Interviewer: What is the target, and where is the site?

Designer: It is a minor tail protein, possibly just one domain of it. The site is a largely acidic patch of loop, helix and strand with several hydrophobic side chains.

Interviewer: The binder is a nanobody, numbered sequentially along its chain.

Target: MSTAMAPATVGSILTTVEDLDALPVGTIVLGDPEGTHSYEDNRQLALQKRSDGDSPAYWFPSWDTDIFNAIASDEAVERFHLGPFQVLWLPPAG

Starting design: QVQLVESGGGLVQAGGSLRLSCAASGSSRIPIRMGWYRQAPGKQRDFLAVITDYGRTTYADSVKGRFTISRDNAKNTAYLQMNSLKVEDTAVYYCAAILSVTDIDNYWGQGTQVTVSS

Modelled complex:
């Protein structure tokens, strides 16, 4: 089996860039759901995937939708170490 | 904590160029993002460009192709090269930065005036 996985559901724990990129626009995740990270830079951050339809989708912290604060999936996993990620909410199917 | 000081603003004729600088100081870490906004009288502050500490850039559509953001991490300074300036670019230009993805508010400079005359 390749790196493809079964579709994520609410409660799924995801850890990879590919997992995050596969989530639908609108999905809300919680990083560090068990609260095991340090107190400041990467602890328990809630993020929502957003796109304006013409640009790549990004993850946004709950307080800001400005592109200045947009987080790419590779940043979330590999640079900022925000994971693992628990799916809190999935947008309804069309 | 970081202080941001913009420079390079001034008066320029339409079609001209300016380069803005933003020096960051007062923190032992470099900002993970630095960027530029502008605010014309009576308008909201508008995003222009952002650059990460590893060099990835994003631009507002209104300035793509005319403005270029860059940074020099050794000098802890960001730059905005503005070419093909239009009267509509007249505004106060603000540098912005964050040190961490958990910063709720940006750090802001005091602003530098850019005036483009026809």
């Amino acid at each position: 089996m390749s790196t493809a996985m079964a579709p994520a559901t609410v409660g799924s724990i995801l850890t990879t860039v590919e997992d995050l990129d596969a989530l639908p626009v609108g999905t809300i995740v919680l990083g560090d759901p068990e609260g095991t990270h340090s107190y400041e830079d990467n602890r328990q951050l809630a993020l929502q995937k957003r796109s304006d339809g013409d640009s790549p989708a990004y993850w946004f912290p709950s307080w800001d939708t400005d592109i200045f604060n947009a987080i790419a999936s590779d940043e979330a996993v590999e640079r900022f170490h925000l994971g693992p990620f628990q799916v809190l909410w999935l947008p309804p199917a069309g | 904590q970081v202080q941001l000081v913009e420079s390079g603003g001034g008066l320029v004729q339409a079609g001209g160029s300016l380069r803005l600088s933003c020096a960051a100081s007062g923190s032992s870490r470099i900002p993970i993002r630095m960027g530029w906004y502008r605010q014309a009288p009576g308008k909201q502050r508008d995003f222009l460009a952002v650059i990460t500490d590893y060099g990835r850039t994003t631009y507002a559509d209104s300035v793509k192709g005319r403005f270029t953001i860059s940074r020099d991490n050794a000098k802890n300074t960001a730059y905005l090269q503005m070419n093909s300036l239009k009267v509509e670019d007249t505004a106060v230009y603000y540098c912005a930065a964050i040190l961490s993805v958990t910063d709720i508010d940006n750090y802001w400079g005091q602003g530098t005036q850019v005036t483009v005359s026809s």

What kind of evidence is there?

Designer: Every structure and every change in binding is a prediction, and none is a measurement.

Interviewer: Take the nanobody's Thr58 to Ile, in CDR2. The threonine only grazes the target's Tyr58 and Ile67.

Designer: That is predicted to be neutral. Isoleucine rests against both, but the added contact brings no clear gain, so the starting design stays.

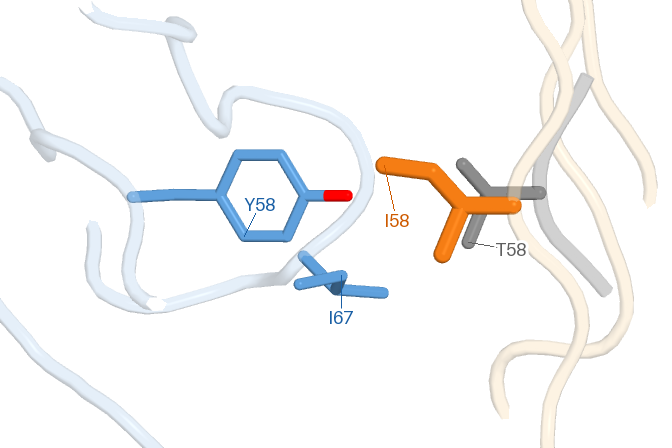
Thr58 to Ile beside the target's Tyr58 and Ile67, with the old side chain gray, the new one orange and target residues blue. Throughout, dashed lines are the polar contacts of just the one model drawn; the discussion ignores those that don't recur across predictions.

Interviewer: What about that mutation together with Tyr54 to Arg, also in CDR2? The tyrosine hydrogen-bonds to the target's Glu75 and lies against Glu75 and Arg79.

Designer: The pair is superior by the score and becomes the current lead. Ile58 packs as before, and Arg54 lies against Arg79 despite their like charges. Since Ile58 alone changes little, arginine probably contributes, perhaps by suiting the generally acidic surface. Its own contacts don't explain the gain.

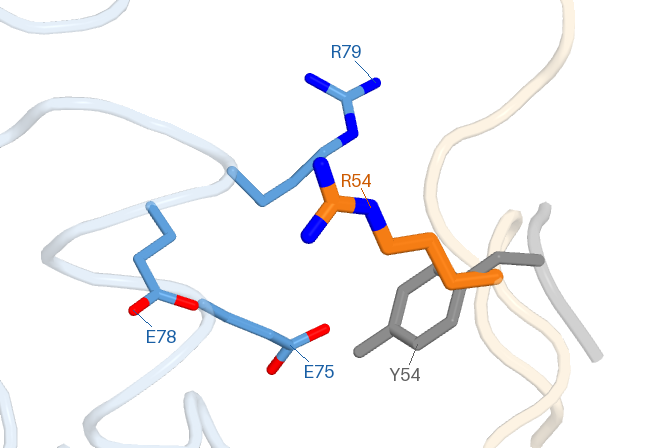
Tyr54 to Arg near the target's Glu75, Glu78 and Arg79.

Interviewer: And Arg33 to Ser, in CDR1? The arginine touches the target's Phe68, hydrogen-bonds to the Ala70 backbone and forms a salt bridge with Glu75.

Designer: The calculation disfavors it. Serine keeps only the Phe68 contact, and the binder's Arg56 loses its bridge to Asp74. Position 33 seems to need arginine's reach and charge.

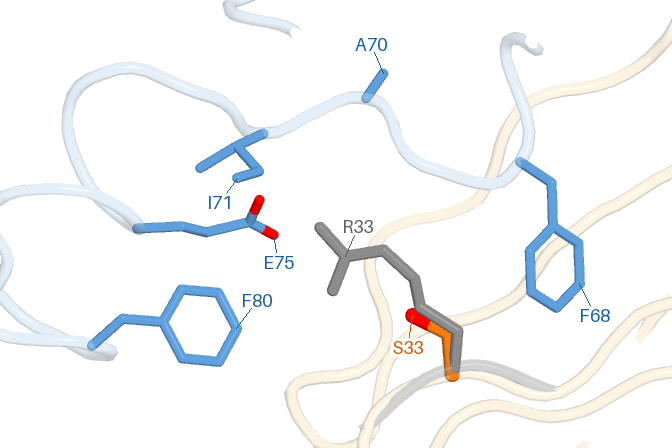
Arg33 to Ser with the target's Phe68, Ala70 and Glu75.

Interviewer: Suppose Ile58 goes to Lys, and Asn106 to Ser in CDR3. The isoleucine meets the target's Tyr58 and Ile67, the asparagine its Phe68.

Designer: That variant is predicted to bind worse. Lysine gains a salt bridge to the target's Asp52 and a hydrogen bond to Ser55, but leaves Tyr58. Ser106 hardly reaches Phe68, and the binder's Phe47 loses it too. The lost packing may outweigh the polar gains.

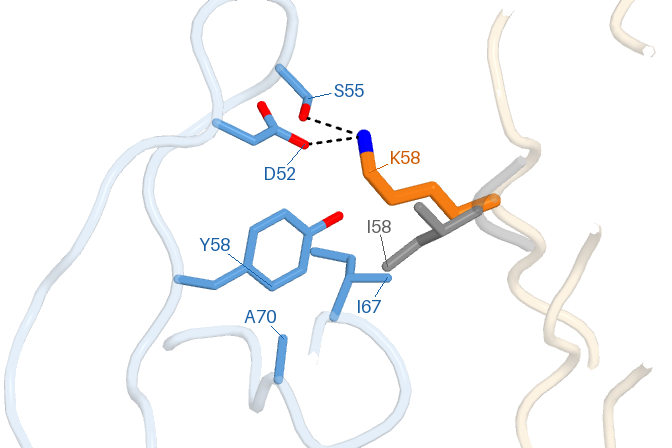
Ile58 to Lys among the target's Asp52, Ser55, Tyr58 and Ile67.

Interviewer: How about Arg29 to Asn in CDR1, with Ile98 to Phe in CDR3? Arg29 forms a salt bridge with the target's Asp41, and Ile98 sits against Phe68.

Designer: Together they are computed to be strongly unfavorable. Asn29 finds no stable partner, while Phe98 still meets Phe68. The missing bridge or the bulkier ring could be responsible.

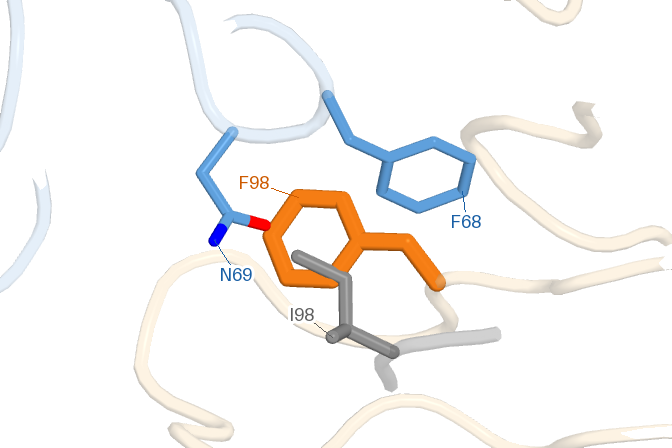
Ile98 to Phe beside the target's Phe68 and Asn69.

Interviewer: What if Ile98 to Phe comes with Arg56 to Leu instead? That CDR2 arginine bridges to the target's Asp74 and Glu75.

Designer: This is far inferior by the score, and no reliable binding arrangement emerges. Leucine cannot pair with acids, which may matter, though Phe98 is again a suspect.

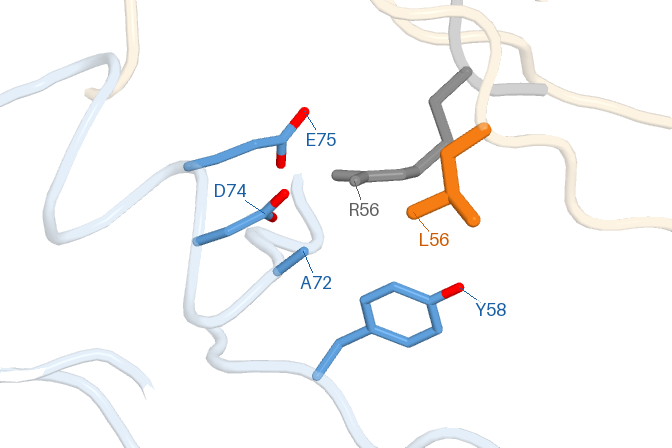
Arg56 to Leu near the target's Asp74 and Glu75.

Interviewer: Consider Ile98 to Tyr with Val101 to Asn, both in CDR3. Ile98 touches the target's Phe68, and Val101 its Leu45, Ile71 and Phe80.

Designer: The calculation heavily disfavors them and cannot place the nanobody with confidence. Tyrosine may crowd Phe68, and a polar amide is probably a poor match for valine's hydrophobic neighbors.

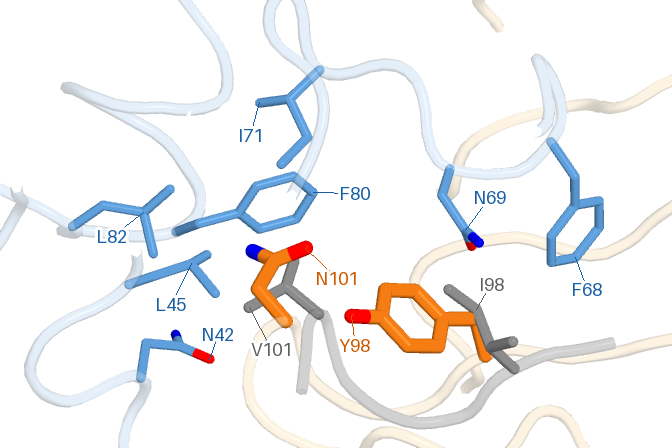
Val101 to Asn and Ile98 to Tyr with the target's Leu45, Phe68, Ile71 and Phe80.

Interviewer: And Ile98 to Lys with Ile104 to Pro? These CDR3 isoleucines contact the target's Phe68 and Trp63, respectively.

Designer: This variant is predicted to bind better and takes over as the current lead. Lys98 lies against the target's Asn69, while Pro104 just brushes Trp63 and Asp64. Lysine may suit the acidic surface and proline may stiffen the loop, but their contributions can't be separated.

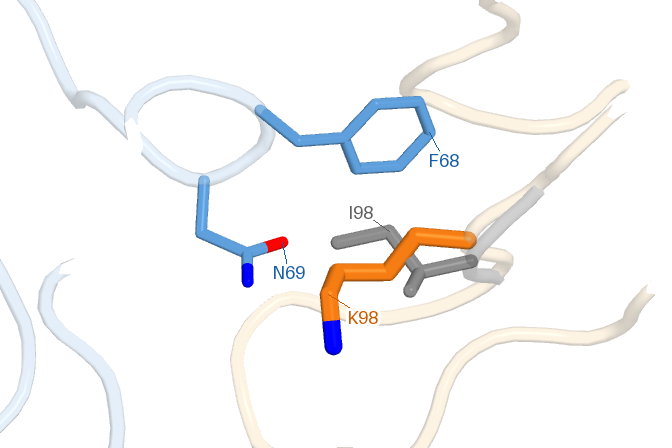
Ile98 to Lys beside the target's Phe68 and Asn69.

Interviewer: What happens with Asp53 to Tyr, in CDR2? The aspartate forms a salt bridge with the target's Arg79.

Designer: It is predicted to be severely deleterious, leaving no dependable model of the complex. Tyrosine removes the charge and adds bulk, so a small acid appears important here.

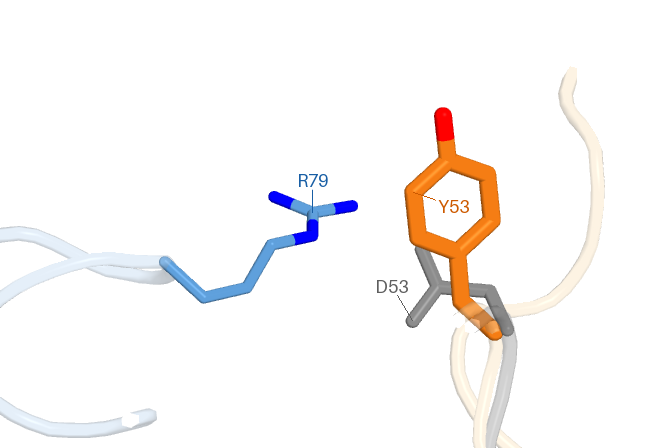
Asp53 to Tyr, laid onto the earlier design's pose, by the target's Arg79.

Interviewer: Asp103, in CDR3, has only a glancing contact with the target's Trp63. What of Asp103 to Glu?

Designer: The score is about the same, and the current lead stands. Glutamate is just as peripheral, so its extra length probably has little to act on.

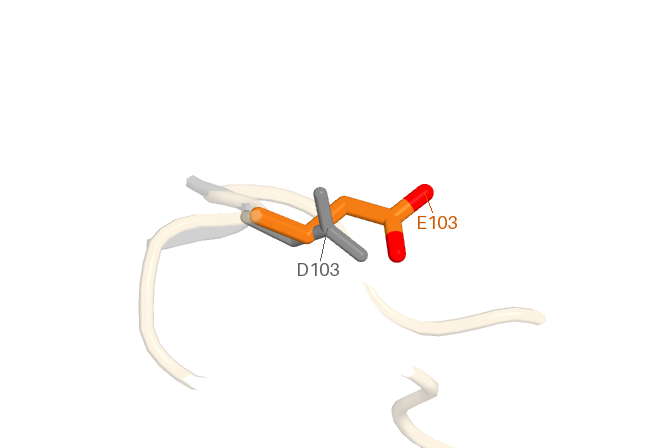
Asp103 to Glu, with no target residue close enough to be drawn.

Interviewer: Take Arg33 to Asn with Arg54 to Asp. Arg33 engages the target's Phe68, Ala70 and Glu75, and Arg54 lies along Arg79.

Designer: The combination is computed to be unfavorable. Asn33 touches Phe68 and hydrogen-bonds to its backbone, but the Glu75 bridge is gone, and Asp54 puts a negative charge near that glutamate. Both changes plausibly weaken the charge match.

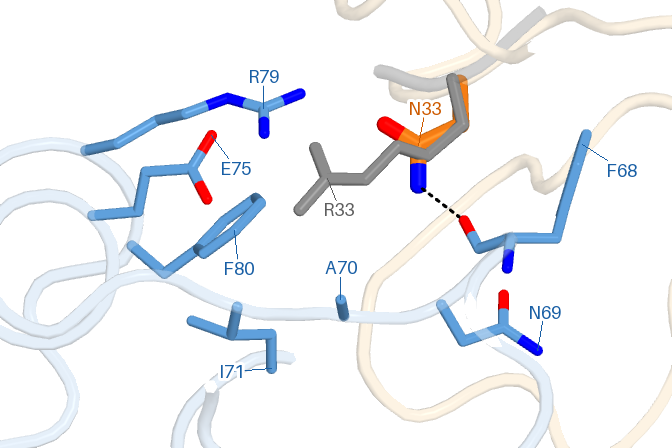
Arg33 to Asn with the target's Phe68, Ala70 and Glu75.

Interviewer: And Ser100 to Phe, in CDR3? The serine hydrogen-bonds to the target's Asp41.

Designer: The calculation favors it, making it the current lead. The ring lies against the target's Glu40, and the binder's Arg29 switches its salt bridge from Asp41 to Glu40. Broader packing probably repays the lost hydrogen bond, even though the binder's Arg29 and Asp53 now approach like charges.

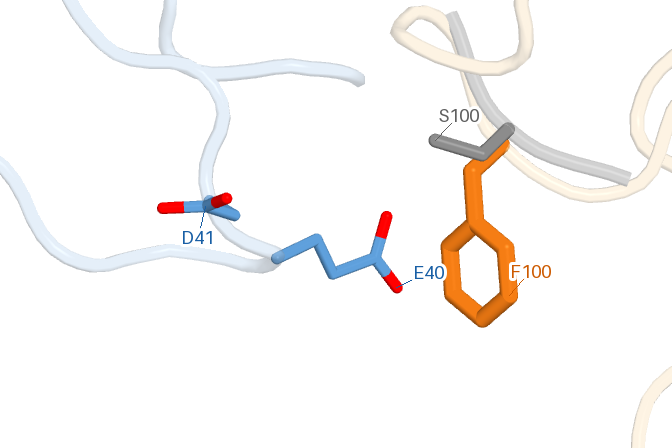
Ser100 to Phe beside the target's Glu40 and Asp41.

Interviewer: What about Met34 to Phe in CDR1, with Val101 to Asp? Met34 skims the target's Phe68, and Val101 rests on Phe80.

Designer: Predicted binding is much worse. Phe34 remains marginal. Asp101 gains a salt bridge with the target's Arg43 but holds a charge against Phe80, which is likely costly. The binder's Arg29 also loses Glu40.

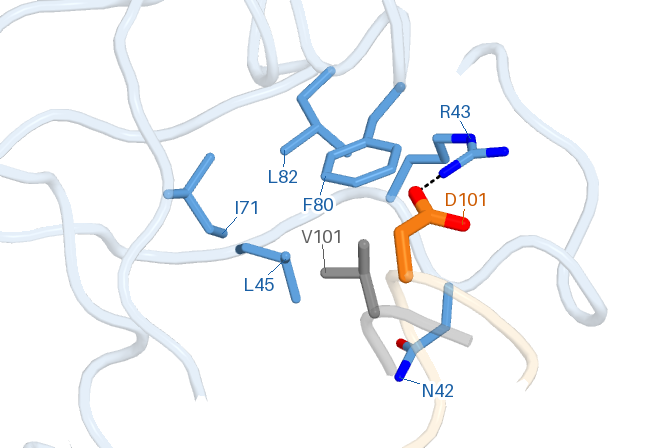
Val101 to Asp near the target's Arg43, Leu45, Ile71 and Phe80.

Interviewer: Suppose Arg54 goes back to Tyr and Phe100 back to Ser. They currently contact the target's Arg79 and Glu40, respectively.

Designer: That is inferior by the score. Tyr54 recovers its hydrogen bond to Glu75, but Ser100 has no lasting contact and the bridge from Arg29 to Glu40 disappears. This fits the earlier gain from phenylalanine, without isolating position 54.

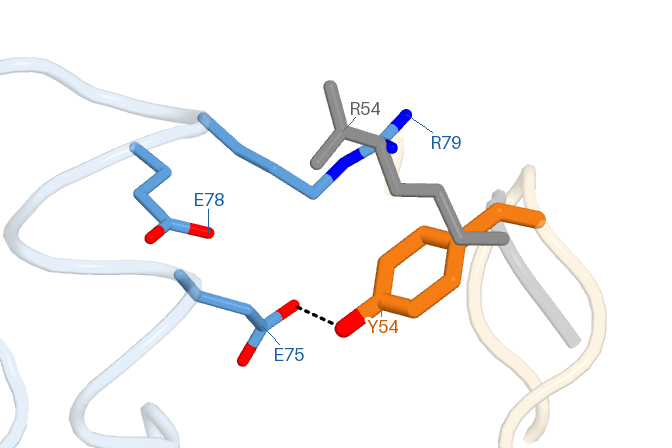
Arg54 to Tyr near the target's Glu75, Glu78 and Arg79.

Interviewer: And Arg54 to Glu with Lys98 to Ile? Arg54 sits by the target's Arg79, and Lys98 by Asn69.

Designer: They are predicted to be highly deleterious. Yet Glu54 forms a salt bridge with Arg79, and Ile98 returns to Phe68. Removing two positive charges and adding a negative one may cost more on this acidic target than one bridge repays. Arg29 loses Glu40 here too.

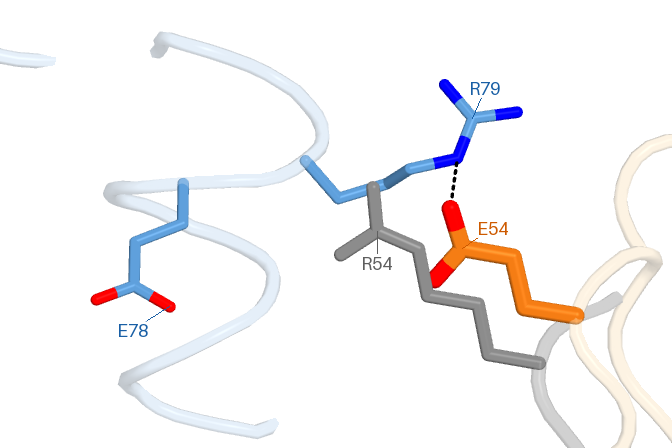
Arg54 to Glu beside the target's Glu78 and Arg79.

Interviewer: How does Val101 to Phe fare alone, given valine's contact with the target's Phe80?

Designer: It is computed to be very unfavorable. The ring reaches Leu45, Ile71 and Phe80, but the binder's Arg29 and Phe100 shift from Glu40 to Asp41. Its bulk may displace the loop. Alongside the asparagine and aspartate variants, this suggests a spot for something small and nonpolar.

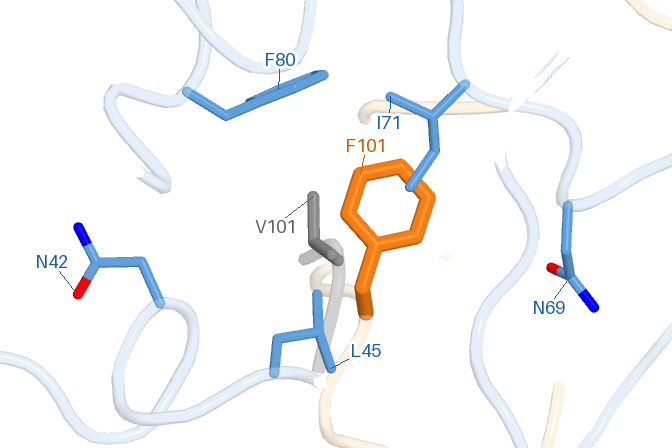
Val101 to Phe among the target's Leu45, Ile71 and Phe80.

Interviewer: What about Thr52 to Ser, in CDR2, where threonine scarcely reaches the target's Glu75?

Designer: The prediction is neutral, so it isn't carried forward. Serine makes the same faint contact, suggesting the methyl group does little.

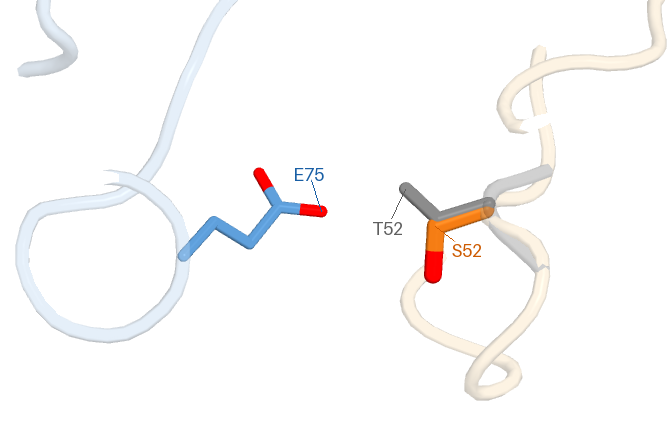
Thr52 to Ser near the target's Glu75.

Interviewer: And Gly35 to Asp, in CDR1? The glycine is just within reach of the target's Phe68.

Designer: The calculation strongly disfavors it and finds no trustworthy docking position. There is probably no room for a charged side chain beside that ring.

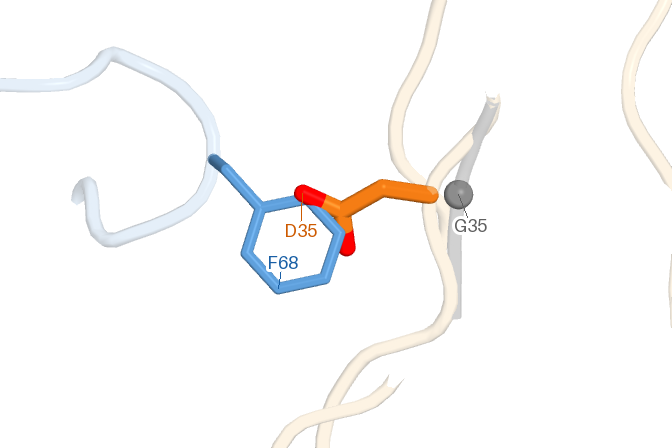
Gly35 to Asp, laid onto the earlier design's pose, by the target's Phe68.

Interviewer: Which design comes out best overall?

Designer: The one carrying Tyr54 to Arg, Thr58 to Ile, Ile98 to Lys, Ser100 to Phe and Ile104 to Pro. It is predicted to bind far better than the start, with a confidently modelled interface.

Final design: QVQLVESGGGLVQAGGSLRLSCAASGSSRIPIRMGWYRQAPGKQRDFLAVITDRGRTIYADSVKGRFTISRDNAKNTAYLQMNSLKVEDTAVYYCAAKLFVTDPDNYWGQGTQVTVSS

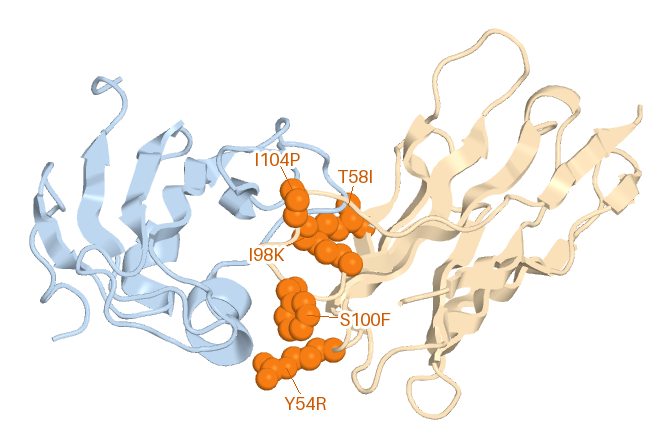
The whole final complex, with the target pale blue, the binder pale orange and side chains that differ from the start as orange spheres.

Interviewer: So what does this target want from a binder?

Designer: The predictions favor enclosing its Phe68 with the binder's Arg33, Tyr37, Phe47, Val50, Ala96 and Asn106, while keeping glycine at 35. They favor small, nonpolar Val101 against the target's Phe80 and an aromatic ring at 100 against Glu40.

Around that core, the binder's Arg33 pairs with Glu75 and Asp53 with Arg79, both supported by single mutations. Its Arg29 and Arg56 pair with Glu40 and Asp74. The case for those two, and for Arg54, Ile58, Lys98 and Pro104, rests on combined mutations.

The predictions argue against bulk or polarity at binder position 101, charge at 35 and losing the acid at 53. Less certainly, avoid aromatics at 98 and acids at 54. A new salt bridge is no guarantee of better predicted binding when packing or the wider charge match suffers.